# Mutations in a nanobody modelled against a Nitrospirota anti-sigma factor antagonist

The target was an anti-sigma factor antagonist from Nitrospirota, possibly a single domain of that protein. The site was a largely helical, leucine-rich surface with an adjoining loop and several polar residues. Every structure and every effect on binding described here came from computational prediction rather than measurement.

Target sequence: MVDVVVRSVKGATVVDLHGRLDYRARWQLKAVINQCCLTEPEHLIVNLEDVTFIDSAGLGFLVLAYLRFTGLKRRMTWIQPKGAMATVFDDLRLRELVPIFTTEQEALAIV

Starting nanobody (VHH): QVQLVESGGGLVQAGGSLRLSCAASGFTYLRLMSRWYRQAPGKEREWVAAITGRNGSTYYADSVKGRFTISRDNAKNTVYLQMNSLKPEDTAVYYCNVLRLDEDYDLGPYWGQGTQVTVSA

Folding the sequences together gives this model.
Amino acid sequence: MVDVVVRSVKGATVVDLHGRLDYRARWQLKAVINQCCLTEPEHLIVNLEDVTFIDSAGLGFLVLAYLRFTGLKRRMTWIQPKGAMATVFDDLRLRELVPIFTTEQEALAIV
Amino acid sequence: QVQLVESGGGLVQAGGSLRLSCAASGFTYLRLMSRWYRQAPGKEREWVAAITGRNGSTYYADSVKGRFTISRDNAKNTVYLQMNSLKPEDTAVYYCNVLRLDEDYDLGPYWGQGTQVTVSA
């Protein structure tokens, strides 16, 4: 299960994800992303800092959300997970696909 | 499942050139990136080059920048690595890798079996 908190910060929308990003989280993530698309934020930040597990399904959905949001000419960035989960992102070299930052402050600075 | 077959490896003198090919079959939902990695004996596998599926942007490890060129032929589902000015330290097994979404939208890498490149002094 994944817990989701949505907040507004400095003209961006931040989606805080906590827990497990696996196949079961797809419906929760889909609902949150659809709602963010309807509210039309110029910058959506997906905060993965407190994600404790990510599998191929969770990553696939995050990438699809990125492609969908940027296809609408809106900006999406990610804040990377901590510790061992960050290694998964490095091994896959996801920074070549998605703007990924280490802190919320860095993500907010790109305006 | 996608299958990747590398070819074009071999023995070459320092300063020489080789062109590696990676042919893909059994293609799936969305190919995001194609990449080359290499692994020298006794060392960890290291990334060499990448090309993105959508816009064709290319990226290189510092150790090969200016000497290697990654390219793609979409009609043949084939990715290439042109290797020029080869050095003995380029000796390794070279692996093709594809990052893709499958039909269940799972993100994952697929690996080829590798092709040996040996550069003699």

Residues were numbered sequentially along each chain, not by an antibody scheme. In the starting model, CDR1 and CDR3 supplied most of the interface, assisted by framework Trp47. Each variant was made from, and compared with, the best design available at that point, termed the template.

(1) Ala50→Ile with Leu107→Arg was predicted to bind much more weakly, and no reliable complex was obtained. CDR2 Ala50 had only grazed target Glu96, whereas CDR3 Leu107 had rested on target Leu59 and formed a main-chain hydrogen bond with Ser56. A charge placed against leucine was a plausible cause, although the extra bulk at position 50 could not be excluded.

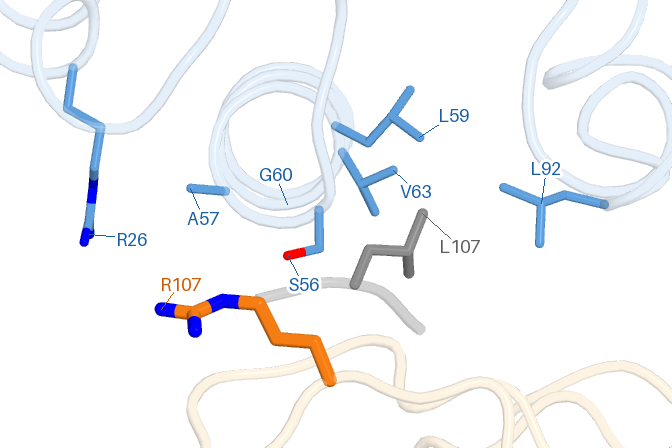
Leu107→Arg overlaid on the template pose, with the old side chain gray, the new one orange and target residues, including Ser56, Leu59 and Val63, blue. Throughout, dashed lines are the polar contacts of just the one model drawn; the text goes by what most predictions agree on, which may be fewer bonds.

(2) Gly108→Leu with Pro109→Gly was predicted to bind more tightly and became the template. In CDR3, Gly108 had lacked a stable contact and Pro109 had lain against target Leu92; both replacements only brushed that leucine. The nanobody shifted, its Arg35 gaining a hydrogen bond to the target Arg93 backbone and its framework Tyr37 engaging Arg93 and Glu96, while its Leu32, Met33 and Trp47 lost contacts. The benefit probably came from this repositioning and could not be assigned to either mutation alone.

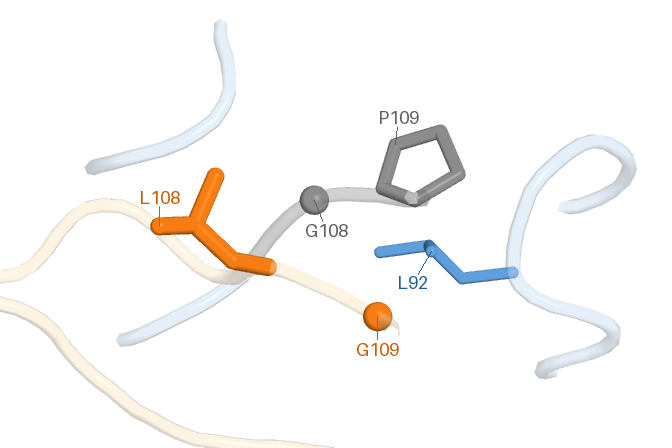
Gly108→Leu and Pro109→Gly beside target Leu92.

(3) Asp106→Pro made predicted binding much weaker. This CDR3 aspartate had hydrogen-bonded to target Ser56 and the Ala57 backbone. Proline still lay against Ser56 but made neither bond, a loss apparently not offset by a new salt bridge between nanobody Glu103 and target Lys30.

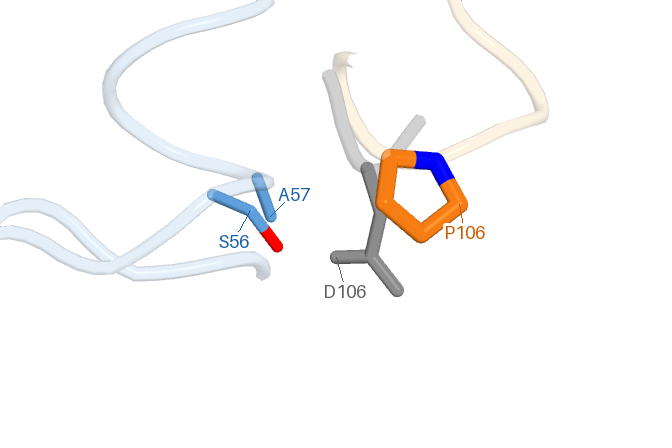
Asp106→Pro with target Ser56 and Ala57.

(4) With Met33→Asp, the nanobody was predicted to bind far more weakly. CDR1 Met33 had contacted target Leu97, and the variant could not be placed with confidence. A short carboxylate, costly to remove from water, was probably a poor partner for that leucine.

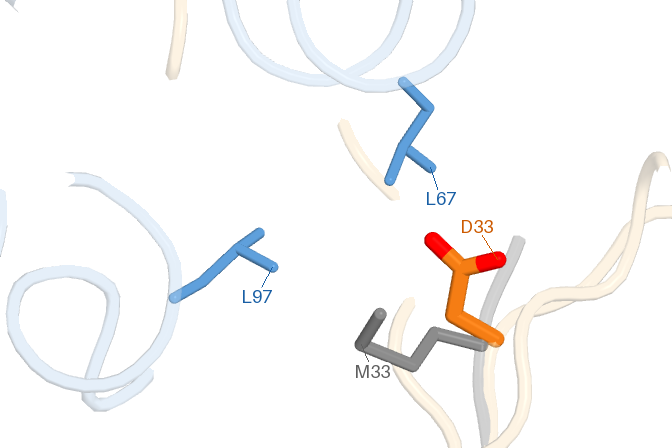
Met33→Asp superposed on the template pose near target Leu67 and Leu97.

(5) The Tyr105→Gly variant was predicted to bind much more weakly. The CDR3 tyrosine had packed against target Tyr23, whereas glycine merely skimmed Ser56 and Ala57. Although nanobody Leu107 gained contact with target Val63, the missing aromatic pairing, and perhaps a looser loop, seemed to matter more.

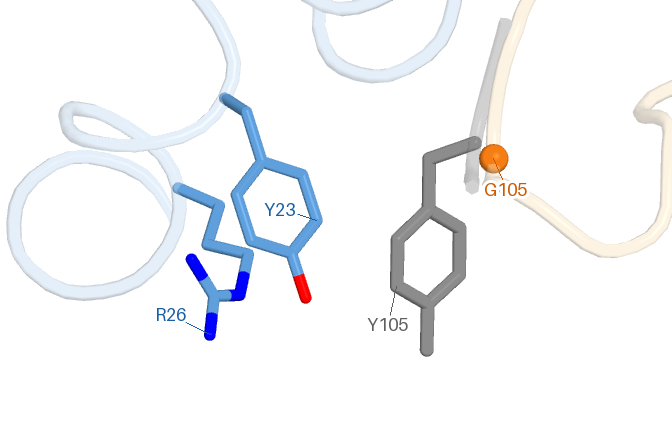
Tyr105→Gly with target Tyr23 and Arg26.

(6) Leu99→Ile greatly weakened predicted binding. CDR3 Leu99 had sat against target Leu92, but isoleucine made only marginal contact with Leu92 and Leu94. Because the two side chains are isomers, the result suggested that the position of the branch mattered and that hydrophobicity alone was insufficient.

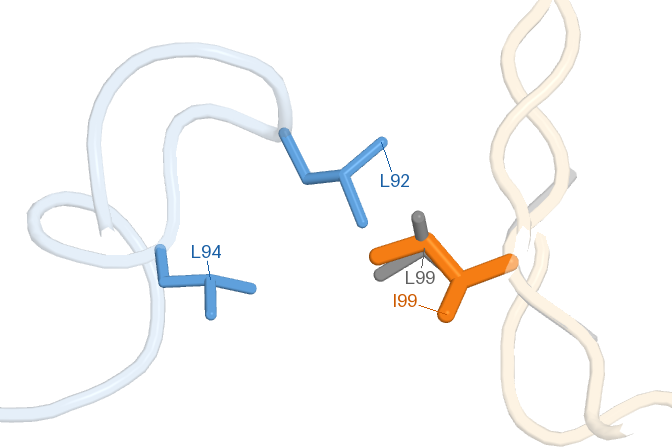
Leu99→Ile beside target Leu92 and Leu94.

(7) The combination of Leu32→Trp and Arg54→Asp was predicted to bind far more weakly and had no well-defined binding mode. CDR1 Leu32 had contacted target Val63, while CDR2 Arg54 had lacked a consistent partner. Crowding by the large indole was one possible explanation, but its effect was not separated from that of the charge reversal.

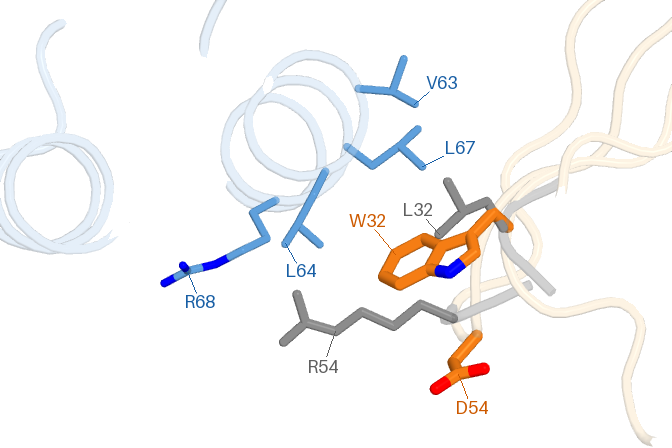
Leu32→Trp and Arg54→Asp with target Val63, Leu64, Leu67 and Arg68.

(8) For Arg35→Leu, much weaker binding was predicted, and the geometry of the complex was uncertain. CDR1 Arg35 had hydrogen-bonded to the backbone of target loop residues Leu92 and Arg93. The leucine side chain is shorter and has no donors, so the mutation probably removed a polar anchor.

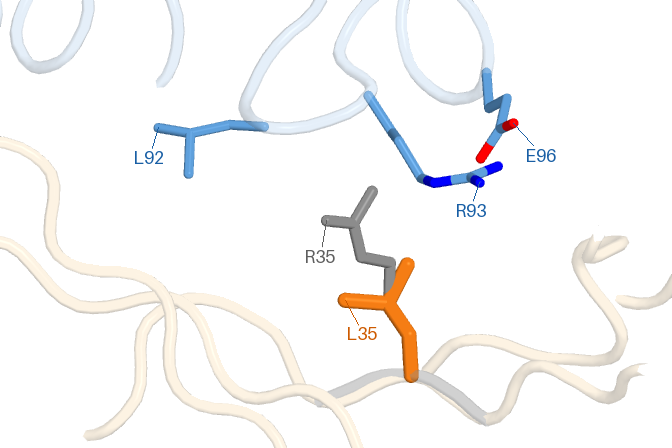
Arg35→Leu overlaid on the template pose with target Leu92, Arg93 and Glu96.

(9) A nanobody carrying Leu107→Phe was predicted to bind much more weakly. Besides its main-chain bond to target Ser56, Leu107 in this template nestled among Leu59, Gly60, Leu92 and Leu94. Phenylalanine yielded no dependable placement, suggesting that this hydrophobic hollow could not readily accept a larger, flat ring.

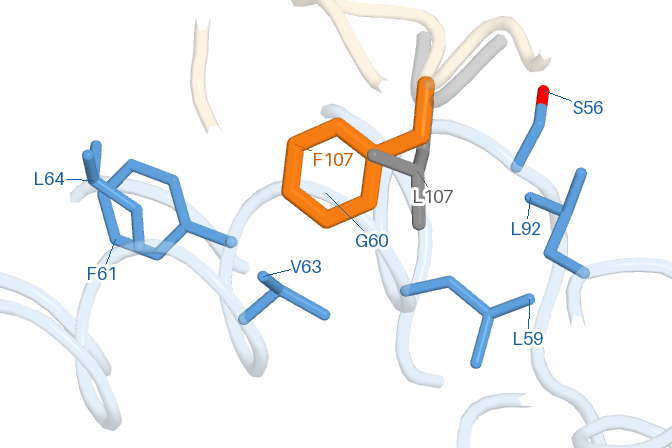
Leu107→Phe superposed on the template pose among target Ser56, Leu59, Gly60, Val63 and Leu92.

(10) Asp106→Trp led to far weaker predicted binding. Tryptophan remained against target Ser56 but lacked the hydrogen bonds to Ser56 and Ala57, and neighbouring nanobody Leu107 lost contact with target Leu94. Proline had forfeited the same bonds, which pointed to a need for a small hydrogen-bond acceptor here.

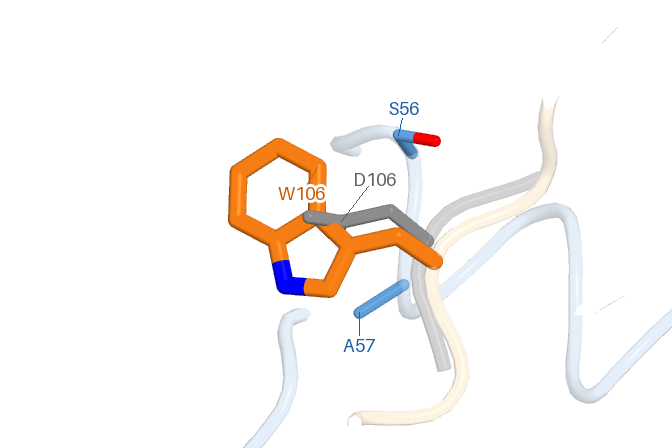
Asp106→Trp beside target Ser56 and Ala57.

(11) The Thr52→Asn variant was predicted to bind more tightly and was carried forward. CDR2 Thr52 had scarcely reached target Leu67, whereas asparagine hydrogen-bonded to the Glu96 backbone, plausibly because its amide extends farther. As the pose adjusted, nanobody Leu32 and Met33 regained contact with target Leu97 and Glu96, respectively. The gain came even though nanobody Tyr37 disengaged from target Arg93 and Glu96, and nanobody Arg35 approached the like-charged Arg93.

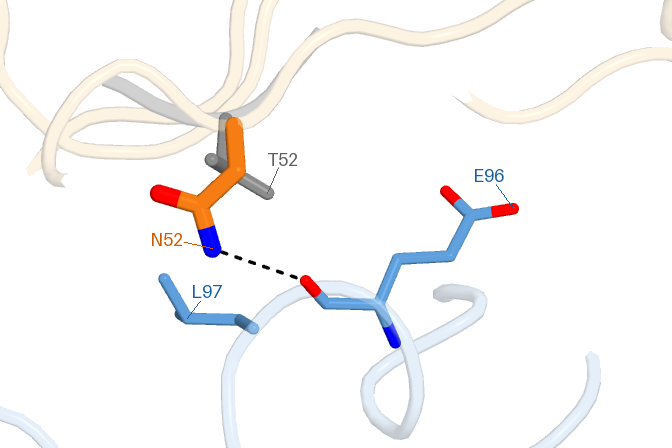
Thr52→Asn near target Glu96 and Leu97, with both designs superposed in the variant's pose.

(12) Together, Arg54→Leu and Leu107→Gly made predicted binding much weaker, leaving no credible pose. Nanobody Arg54 had by now come to lie on target Leu67 and hydrogen-bond to Thr70, while nanobody Leu107 contacted target Leu59 and Val63. Glycine could in principle keep the main-chain bond to Ser56 but offered no side chain for packing. Either mutation, or both, could have been responsible.

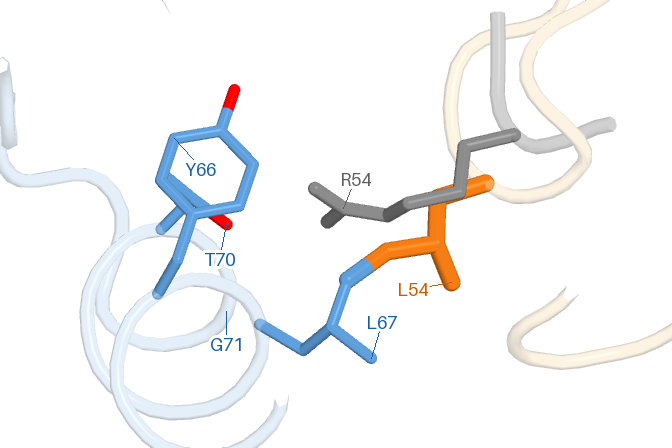
Arg54→Leu with target Tyr66, Leu67, Thr70 and Gly71.

(13) With Leu107→Glu, the design was predicted to bind far more weakly and could not be reliably positioned. In the template arrangement, the carboxylate would have faced target Leu59 and Val63, which cannot compensate a buried charge. This single mutation supported the inference that the leucine side chain mattered, beyond its backbone bond.

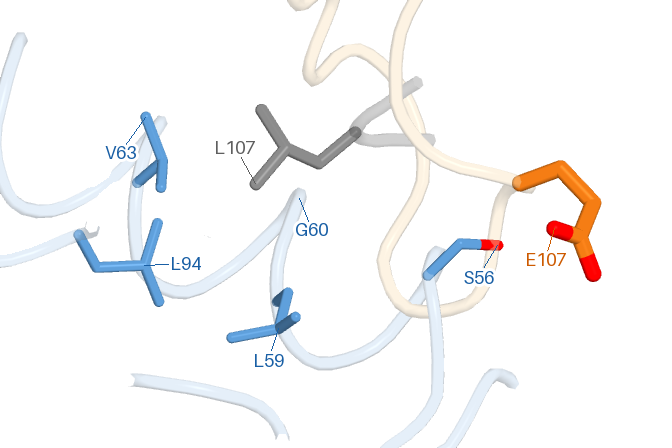
Leu107→Glu overlaid on the template pose near target Ser56, Leu59, Val63 and Leu94.

(14) Much weaker binding was predicted for Leu101→Arg. CDR3 Leu101 had covered target Gly60 and Leu64, one helical turn apart, and the variant adopted no convincing orientation. A long, charged side chain was presumably ill suited to this nonpolar helix face.

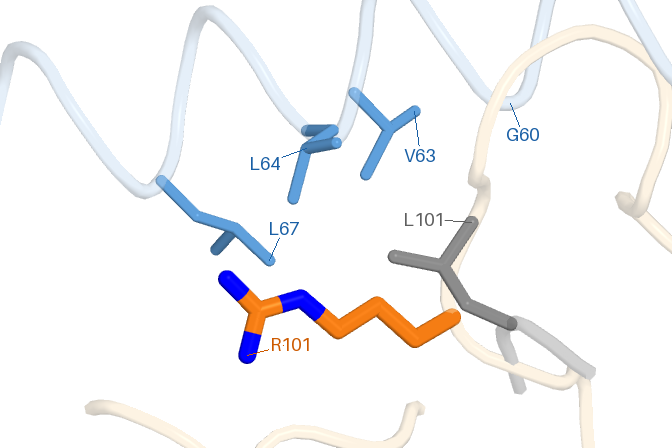
Leu101→Arg superposed on the template pose along target Gly60, Val63, Leu64 and Leu67.

(15) Arg54→Trp with Leu107→Ser was predicted to bind much more weakly, and its contacts could not be established. The mutations removed both the arginine that had bonded to target Thr70 and the leucine that had rested on Leu59 and Val63. Small, polar serine fitted the pattern of poor replacements at position 107, although tryptophan may also have contributed.

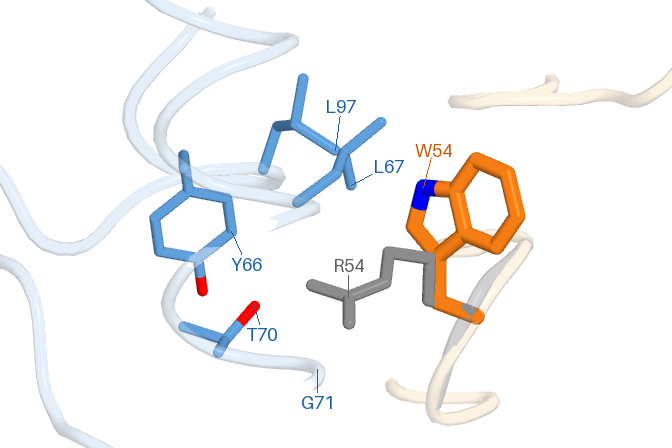
Arg54→Trp overlaid on the template pose with target Tyr66, Leu67, Thr70 and Leu97.

(16) Met33→Val gave tighter predicted binding and was retained. Methionine had contacted target Glu96 and Leu97, whereas valine lay against Leu67 and Leu97. The nanobody moved, restoring the contacts of its Tyr37 with target Arg93 and Glu96. Its Arg35 lost both the close like-charge approach to Arg93 and a salt bridge to Glu96, and its Leu32 left Leu97. Considered alongside the aspartate variant, this suggested that a compact nonpolar residue suited the two target leucines.

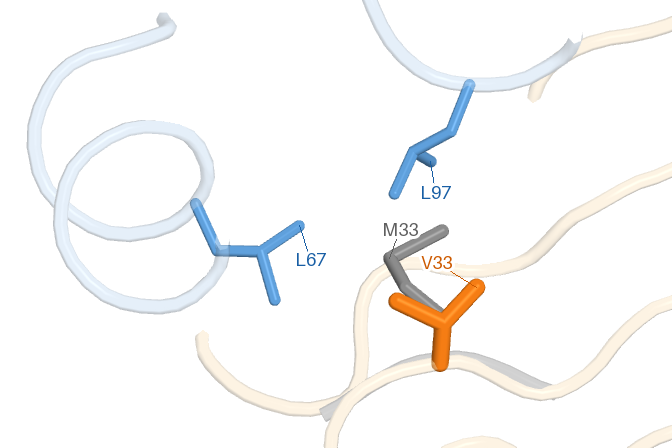
Met33→Val beside target Leu67 and Leu97, with both designs superposed in the variant's pose.

(17) The variant combining Asn55→Asp and Gly109→Thr was predicted to bind far more weakly. CDR2 residue 55 exchanged a glancing contact with target Leu67 for one with Gly71. Thr109 met target Leu92 more fully than glycine had, and nanobody Leu101 gained contact with target Leu64. These contacts did not explain the decline, and neither mutation was tested alone.

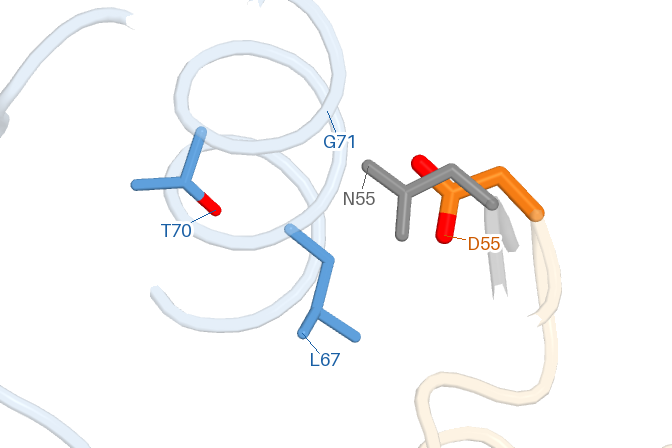
Asn55→Asp with target Leu67, Thr70 and Gly71.

(18) Leu107→Phe, made in the current template, was again predicted to bind much more weakly. Leucine had been enclosed by target Leu59, Gly60, Val63, Leu92 and Leu94, and phenylalanine produced no trustworthy complex. The intervening mutations had apparently made no room for the ring.

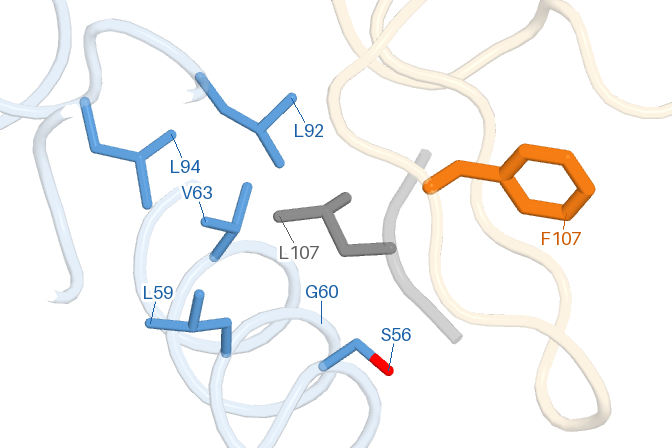
Leu107→Phe overlaid on the template pose among target Leu59, Gly60, Val63, Leu92 and Leu94.

The best design overall was variant 16, which carried Met33→Val, Thr52→Asn, Gly108→Leu and Pro109→Gly. It was predicted to bind much more tightly than the starting nanobody, and its interface was modelled with confidence.

Final sequence: QVQLVESGGGLVQAGGSLRLSCAASGFTYLRLVSRWYRQAPGKEREWVAAINGRNGSTYYADSVKGRFTISRDNAKNTVYLQMNSLKPEDTAVYYCNVLRLDEDYDLLGYWGQGTQVTVSA

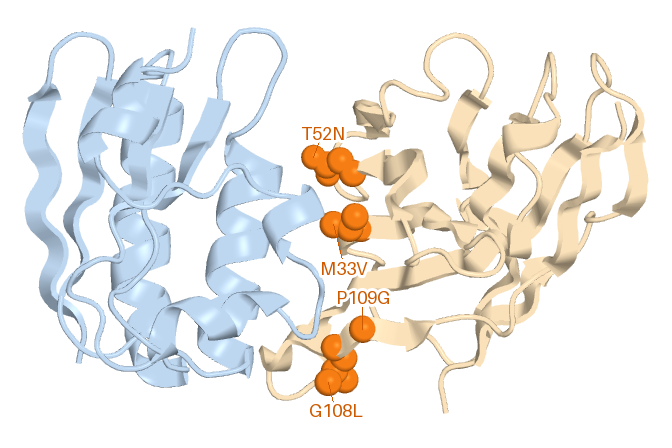
The final complex, with the target pale blue, the nanobody pale orange and side chains that differ from the start shown as orange spheres.

The predictions favored closely fitted aliphatic side chains over the target's nonpolar surface. Nanobody Leu107 filled the hollow around target Leu59, Val63 and Leu92 while bonding through its main chain to Ser56. Around it, nanobody Leu99 met target Leu92, Leu101 covered target Gly60, and Leu32 and Val33 lay on target Leu67, with Val33 also reaching Leu97. Nanobody Tyr105 added an aromatic partner for target Tyr23.

They also favored hydrogen-bonding groups around this core: Asp106 for target Ser56, Arg35 for the target Leu92 and Arg93 backbone, and framework Tyr37 for target Glu96. Asparagine was preferred to threonine at nanobody position 52, although its backbone partner moved from target Glu96 to Leu67 in the final model. Leu108 and Gly109 were favored as a pair, possibly for how they seated the nanobody.

The changes to avoid, according to the predictions, were charges at nonpolar nanobody positions 33, 101 and 107, a phenyl ring at 107, isoleucine's branching at 99, loss of the ring at 105, and removal of the hydrogen-bonding side chains at 35 and 106.